# Designing a nanobody against a cyclic nucleotide-binding domain

The target is a cyclic nucleotide-binding domain-containing protein from Rhodobacterales.

Target sequence: MKSKKDINIWDPNEIVYKAGDKSVSAYLVLDGSAEIISADGVKLNSFGPNELFGEASLVLKSDRTVSVVAGPTGLSAKVISSANLRKRLQKDVFLSALVRKLETRLITANQKIDALSQKTKKSK

Starting nanobody, numbered sequentially along the chain: DVQLQESGGGLVQAGGSLRLSCAASGSDDPFAVRGWWRQAPGKEREFVARIDYFGRTLLADSVKGRFTISIDSAENTLALQMNRLKPEDTAVYYCFAVLDQRYWGQGTQVTVSS

Computed backbone of the complex, before any changes:
Amino acid sequence: MKSKKDINIWDPNEIVYKAGDKSVSAYLVLDGSAEIISADGVKLNSFGPNELFGEASLVLKSDRTVSVVAGPTGLSAKVISSANLRKRLQKDVFLSALVRKLETRLITANQKIDALSQKTKKSK
Amino acid sequence: DVQLQESGGGLVQAGGSLRLSCAASGSDDPFAVRGWWRQAPGKEREFVARIDYFGRTLLADSVKGRFTISIDSAENTLALQMNRLKPEDTAVYYCFAVLDQRYWGQGTQVTVSS
């Protein structure tokens, strides 16, 4: 992984972070993809350009619950540090409330998808 | 604002070569990543090659050994040297660059006749 200013650049299949790692930043994908991998090693999802990842554990101040690897074409993403996020949100109370609301909705939706995926697996 | 312009496309026989160029304007800051995607008729865009700020390159498996991506430091232009072209390389080729977001060029047609 190499960094230019606030942009991180990963080679294909390079580990971005592992489940259990400390949550220190979120990422906005600029190019390539981020592949989401469960603790069991199953590919859950893929995020492409203009999509966020790593935001949920940052907001909840929790360790990473999934692993993320760069996709087959690599990954470049803007780094959104915990400190930088707090700094920006302190300046705009309405935006901060909106962001928290949207992130909560995404966390809930992902949790429902996980529950449905485990049901499908077990029902076979 | 960042603008990208491709050139060098055209018609070529299988086994031939083309060199694509991509000029960038509207930015004083160096790009984090530059590269090429292509889109054949009726297909989604397909990754071709990229080069990052540190000079690291990546090529798609389908073009490895045939294509070379580079930056001409004198003109600061992105280039794609395409050798041993095949009919399946026929596509519109788009350059892209990453700065604060991902920017696209307009595309240049490459047609490889059998």

The structures and binding effects described here, however plausible, are computed and have not been measured.

## CDR3 and CDR2

What happens with L99F, which places an aromatic ring where the binder's Leu99 only grazes target Ile7 and Leu30?

The mutation is predicted to destabilize the complex, so the starting design remains the parent sequence. The variant has no reliable pose, and leucine's faint contacts do not explain the loss.

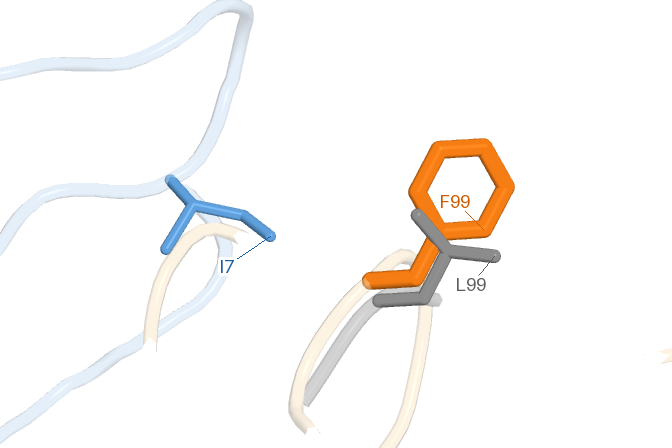
L99F beside target Ile7, with the old side chain in gray, the new one in orange and target residues in blue. The close-ups each come from a single predicted structure, whose polar contacts are dashed; only those that persist from model to model count as bonds in the text.

The binder's Arg50 forms a salt bridge with target Asp11 and hydrogen bonds to the backbone of target Trp10 and Thr73. How does R50Y fare?

The calculation strongly disfavors it and cannot place the variant with confidence. Tyrosine has no positive charge to pair with aspartate, and its single hydroxyl probably cannot replace arginine's several hydrogen-bond donors.

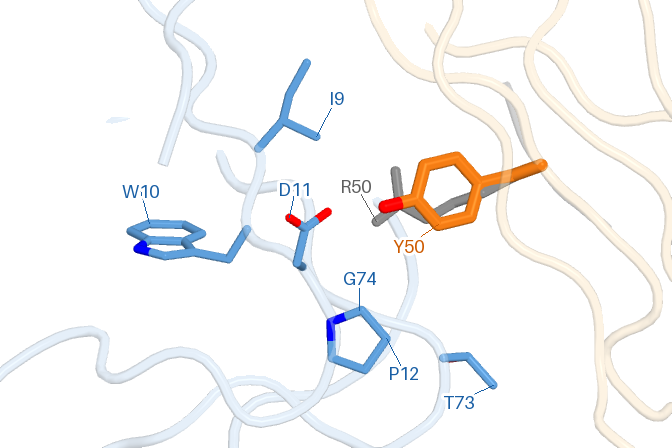
R50Y laid onto the parent's pose, with target Ile9, Trp10, Asp11, Pro12 and Thr73.

## CDR1 and the surface around target Ile7 and Asp31

The binder's Ala32 rests against target Ile7, and its Phe96 against target Asp31. What is the effect of combining A32E and F96H?

The pair is predicted to destabilize the complex greatly, and no dependable pose emerges. A charged glutamate may suit the nonpolar isoleucine poorly, and histidine offers a smaller, more polar ring than phenylalanine. Either mutation, or both, could be responsible.

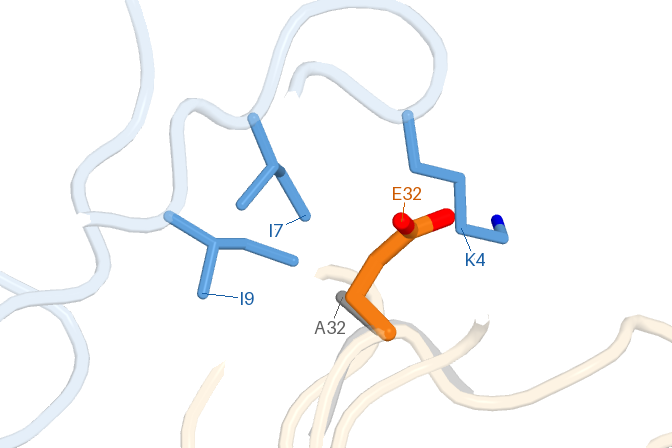
A32E overlaid on the parent's pose, near target Lys4, Ile7 and Ile9.

In CDR3, Val98 lies against target Leu30. What does V98I do by adding one carbon?

This variant is favored by the calculation and becomes the parent sequence. Ile98 touches both Leu30 and Ile7 of the target, so the longer side chain probably fills this hydrophobic patch more completely. Elsewhere, the binder's framework Trp37 gains a hydrogen bond to target Asp31, while its Arg50 loses the one to the backbone of target Thr73.

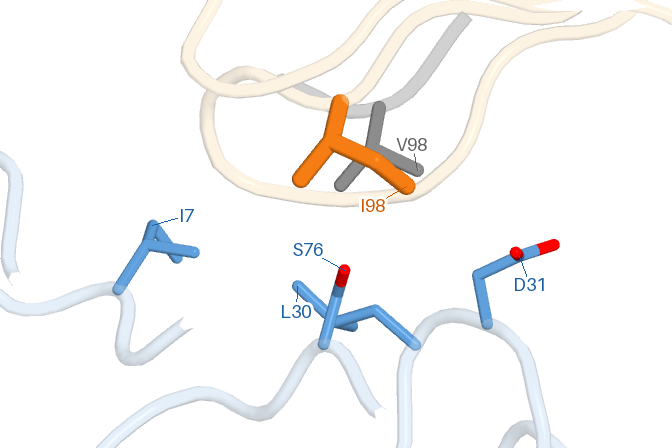
V98I with target Ile7, Leu30, Asp31 and Ser76.

The binder's Val33 contacts target Ile9, while its Arg50 still bonds to target Trp10 and Asp11. What follows from V33Q together with R50Y?

A large destabilization is predicted, with the binding geometry left uncertain. R50Y was already costly alone and could account for this. Glutamine may also be too polar a neighbor for isoleucine, but this variant cannot establish that.

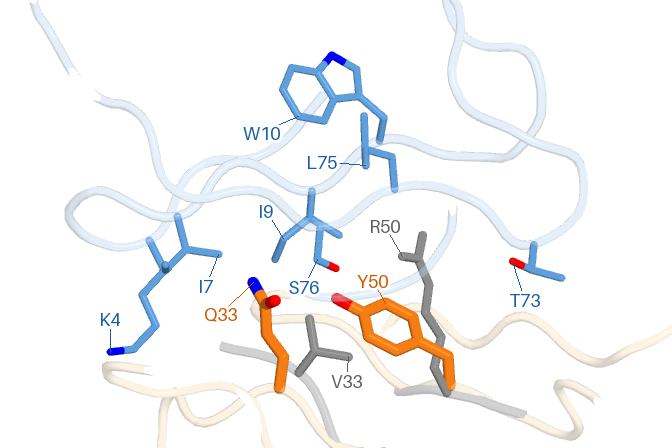
R50Y and V33Q laid onto the parent's pose, with target residues including Ile7, Ile9, Trp10 and Thr73.

How does the complex respond to F96N, which trades the binder's ring against target Asp31 for a small amide?

The mutation is strongly disfavored by the calculation, and its contacts cannot be reliably assigned. Asparagine can in principle hydrogen bond to aspartate, yet the size and shape of the phenyl ring seem to matter more. A charged target residue does not always call for a polar partner.

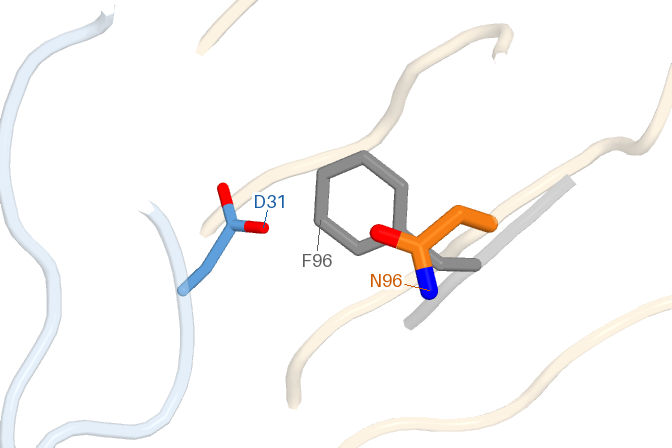
F96N beside target Asp31.

## Binder residues facing the target's charged side chains

The binder's Arg56 touches target Lys2, hydrogen bonds to the Ile9 backbone and pairs with Asp11. The binder's Arg102 lies against target Leu30, Asp31 and Pro49, with a hydrogen bond to the Leu30 backbone and a salt bridge to Asp31. What do R56Q and R102H do together?

They are predicted to destabilize the complex severely, and no trustworthy pose results. Both replacements are shorter than arginine and largely uncharged, so two salt bridges are probably lost. That need not mean the two matter equally.

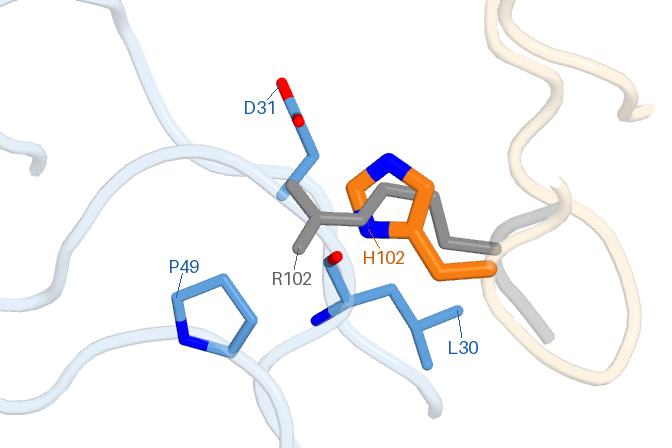
R102H overlaid on the parent's pose, with target Leu30, Asp31 and Pro49.

What about R50K, which retains a positive charge where the binder meets target Asp11 and the Trp10 backbone?

The calculation disfavors it by a wide margin. Lys50 takes different partners, pairing with target Asp31 and hydrogen bonding to the Thr73 backbone. The binder's Asp29 gains a salt bridge to target Lys5 and its Ile98 reaches target Asp31, but its Ala32, Val33 and Trp37 lose interactions with target Lys4, Ile9 and Asp31, respectively. Charge alone appears insufficient: arginine's reach and branched head may hold the wider interface in register.

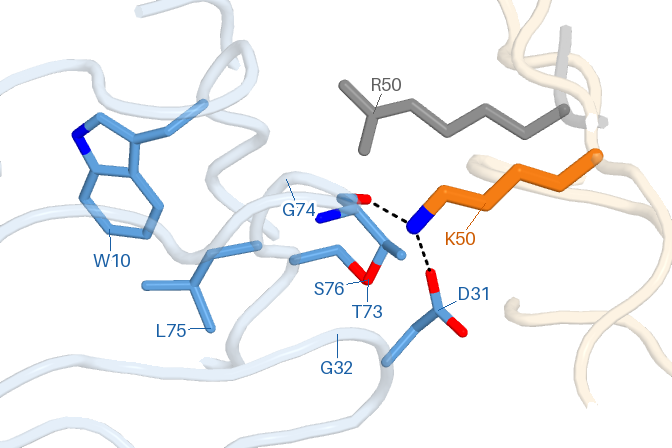
R50K with target residues including Trp10, Asp31 and Thr73.

In CDR1, Phe31 makes only glancing contact with target Lys4. What comes of enlarging the ring with F31W?

The mutation is predicted to destabilize the complex. The tryptophan likewise only skims the lysine, so its bulk adds no contact, and the interface offers no clear reason for the penalty.

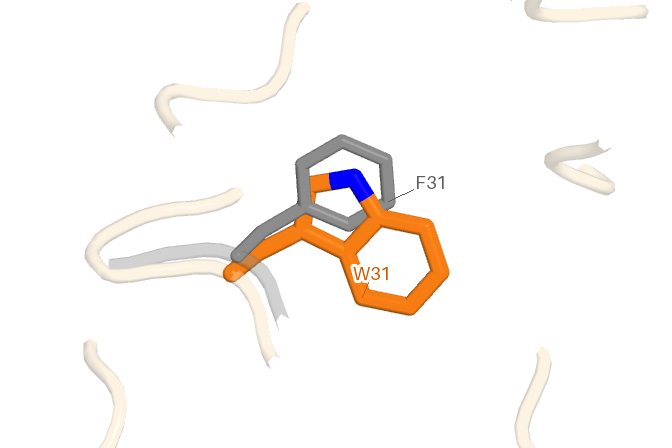
F31W, with no target residue close enough to be drawn.

R102E reverses the charge of the binder residue that pairs with target Asp31 and contacts target Leu30 and Pro49. How does it compare with the parent sequence?

It is heavily disfavored by the calculation and cannot be positioned confidently. Glutamate would likely repel the aspartate, and its side chain cannot donate the hydrogen bond to the target backbone. This single mutation supports a role for Arg102 itself.

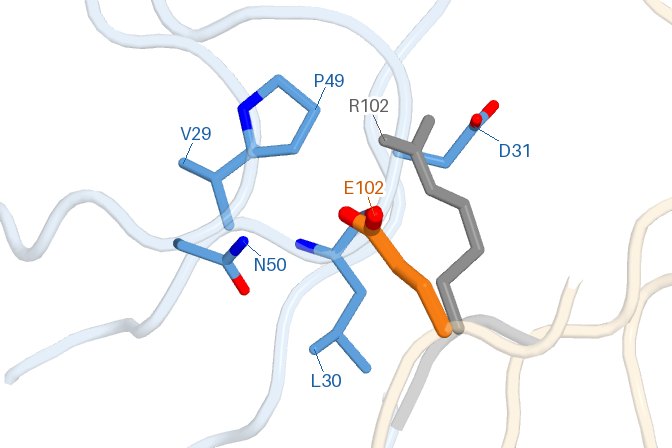
R102E laid onto the parent's pose, with target Val29, Leu30, Asp31, Pro49 and Asn50.

The binder's Pro30 meets target Lys4 through packing and a backbone hydrogen bond, and its Arg56 engages target Lys2, Ile9 and Asp11. What results from P30T with R56A?

Together they are predicted to stabilize the complex, and both join V98I in the parent sequence. Thr30 stays against target Lys4 without the hydrogen bond, while Ala56 merely brushes target Lys2. The binder's Asp52 gives up its contact with target Ile9 and forms a salt bridge with target Lys2.

Removing a nearby positive charge may free that lysine to pair with Asp52, although neither mutation can be credited alone. Despite its contacts, Arg56 is dispensable in this combination.

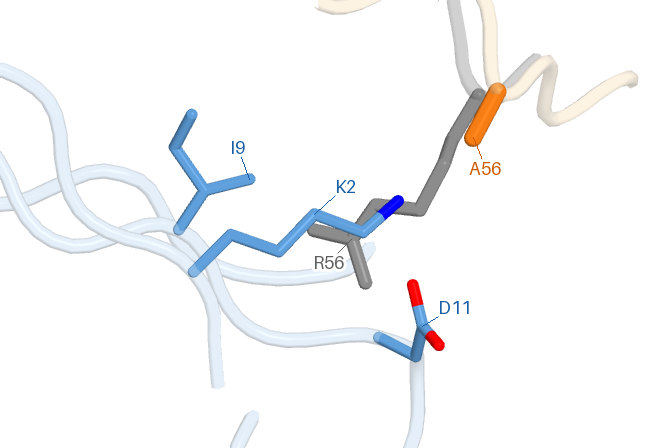
R56A with target Lys2, Ile9 and Asp11.

The binder's Asp100 shares a backbone hydrogen bond with target Lys78, and its Arg50 remains linked to target Trp10 and Asp11. How does R50K fare alongside D100Y?

This variant is disfavored by the calculation. Lys50 again turns to target Asp31 and Thr73, while Tyr100 loses the hydrogen bond and scarcely reaches target Leu30 and Lys78. As before, target Asp31 gains a contact with the binder's Ile98 and loses its bond to Trp37. The binder's Thr30 and Arg102 also lose packing against target Lys4 and Leu30, respectively. The repeated rearrangement points toward the lysine, though tyrosine's contribution is unresolved.

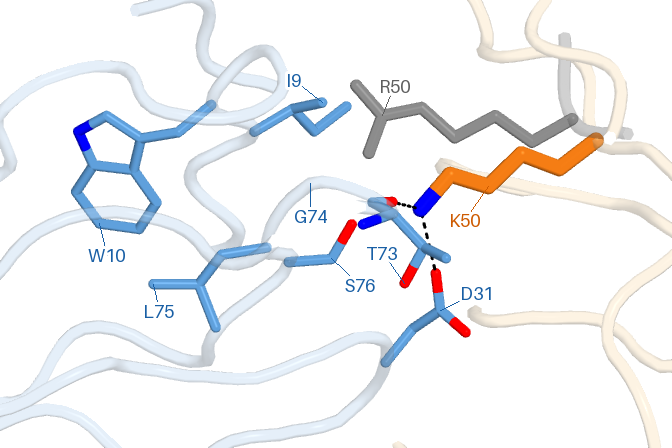
R50K with target residues including Ile9, Trp10, Asp31 and Thr73.

## The center and rim of the interface

What happens when R50A trims the binder side chain bonded to target Trp10 and Asp11, while L99W enlarges one that lightly touches target Ile7?

The complex is predicted to be greatly destabilized, and the pose is uncertain. Alanine cannot make arginine's polar interactions, which is a likely cause. An aromatic ring at binder position 99 was disfavored earlier, so tryptophan may add to the cost.

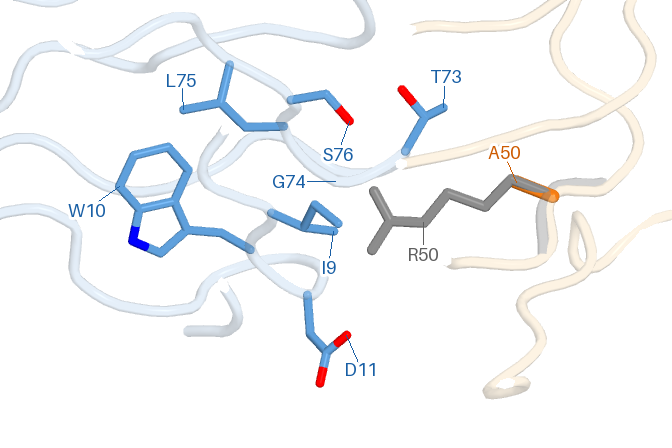
R50A overlaid on the parent's pose, with target residues including Trp10, Asp11 and Thr73.

The binder's Phe31 hardly reaches target Lys4, whereas its Phe96 sits against target Asp31. What is the outcome of F31Y with F96W?

The calculation disfavors the pair. Tyr31 and Trp96 keep essentially the same contacts as the phenylalanines, so these do not explain the result or show which mutation is responsible.

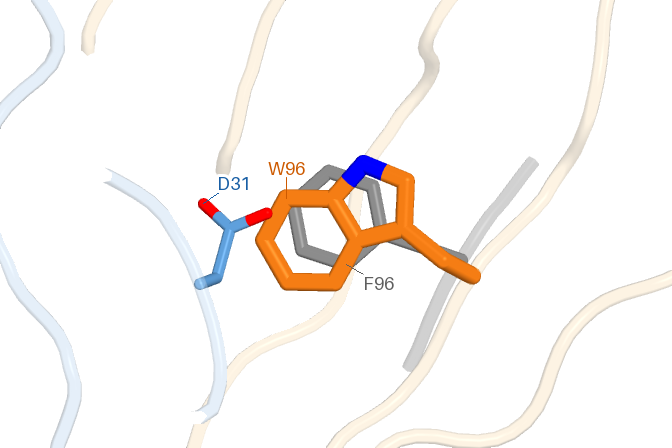
F96W beside target Asp31.

In CDR2, Phe54 leans on target Lys2, and in CDR3, Asp100 has its backbone hydrogen bond with target Lys78. How do F54L and D100E affect the complex?

Stabilization is predicted, and both mutations enter the parent sequence. Leu54 and Glu100 preserve those interactions, and the binder's Tyr53 gains packing against target Ser3. A smaller neighbor may let the tyrosine settle closer, or the longer glutamate may bring its charge nearer target Lys78. The two effects cannot be separated here.

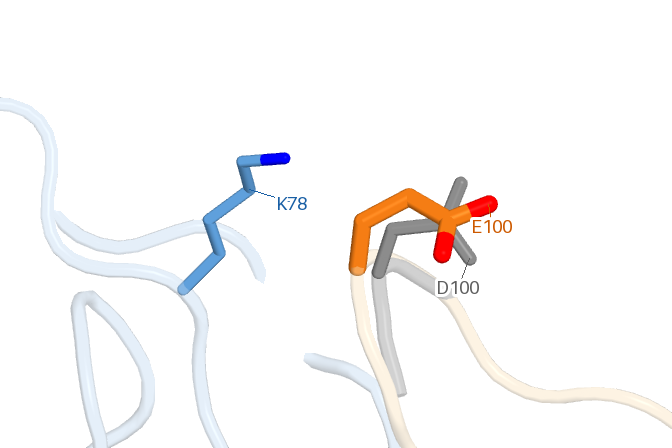
D100E beside target Lys78.

R50I replaces the binder's partner for target Trp10 and Asp11, and L99I reshapes a side chain in faint contact with target Ile7. What do they do in combination?

They are strongly disfavored by the calculation, which finds no reliable pose. Nonpolar isoleucine cannot supply arginine's salt bridge or side-chain hydrogen bond. That probable explanation fits every other replacement at position 50, though L99I may contribute.

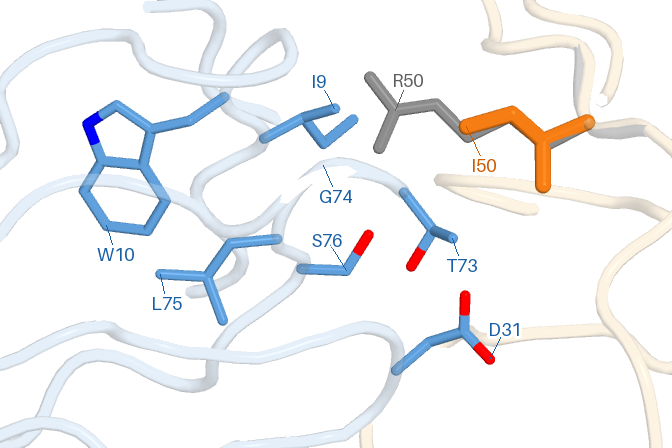
R50I laid onto the parent's pose, with target residues including Ile9, Trp10, Asp31 and Thr73.

The binder's Tyr53 spans target Ser3, Lys4 and Ile9 and hydrogen bonds to the Ser3 backbone, while its Gln101 just grazes target Leu30. What follows from Y53S with Q101L?

The variant is predicted to destabilize the complex. Ser53 retains only a light touch on target Lys4, and Leu101 still only grazes target Leu30. Loss of the tyrosine's broad surface and hydrogen bond is the likelier cause, although it is not tested alone.

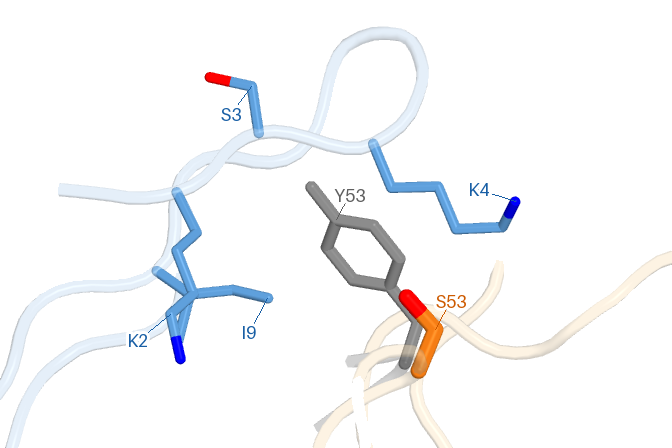
Y53S with target Lys2, Ser3, Lys4 and Ile9.

## The interface as a whole

The best design carries P30T, F54L, R56A, V98I and D100E. The calculation strongly favors it over the starting nanobody and models its interface with confidence.

Final sequence: DVQLQESGGGLVQAGGSLRLSCAASGSDDTFAVRGWWRQAPGKEREFVARIDYLGATLLADSVKGRFTISIDSAENTLALQMNRLKPEDTAVYYCFAILEQRYWGQGTQVTVSS

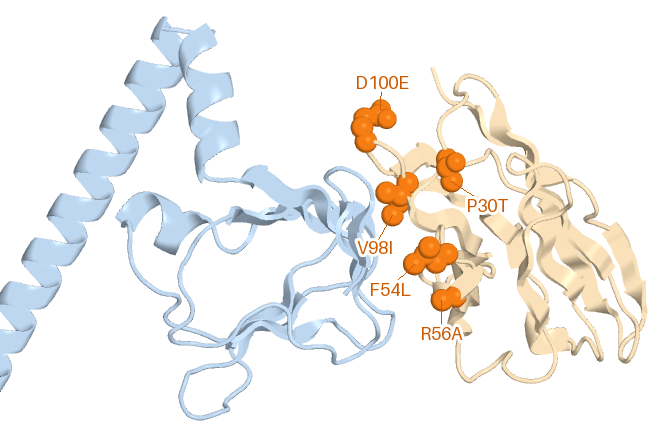
The whole final complex, with the target in pale blue, the binder in pale orange and side chains that differ from the start as orange spheres.

The predictions favor a binder that meets the target's Asp11 and Asp31 with arginines at positions 50 and 102, each adding a hydrogen bond to the target backbone. Target Asp31 is also flanked by the binder's Trp37 and Phe96. Nonpolar side chains cover target Ile7, Ile9 and Leu30: the binder's Ala32, Val33 and Ile98, with isoleucine preferred to valine at position 98.

Near the start of the target chain, the favored arrangement has the binder's Tyr53 across target Ser3, Lys4 and Ile9, and its Asp52 paired with target Lys2. The binder's Thr30 with Ala56, and Leu54 with Glu100, are supported only as pairs.

The predictions argue against replacing the binder's Arg50, even with lysine, and against a negative charge at position 102 or a small polar residue at 96. Larger aromatic side chains at the lightly engaged positions 31 and 99 are also disfavored.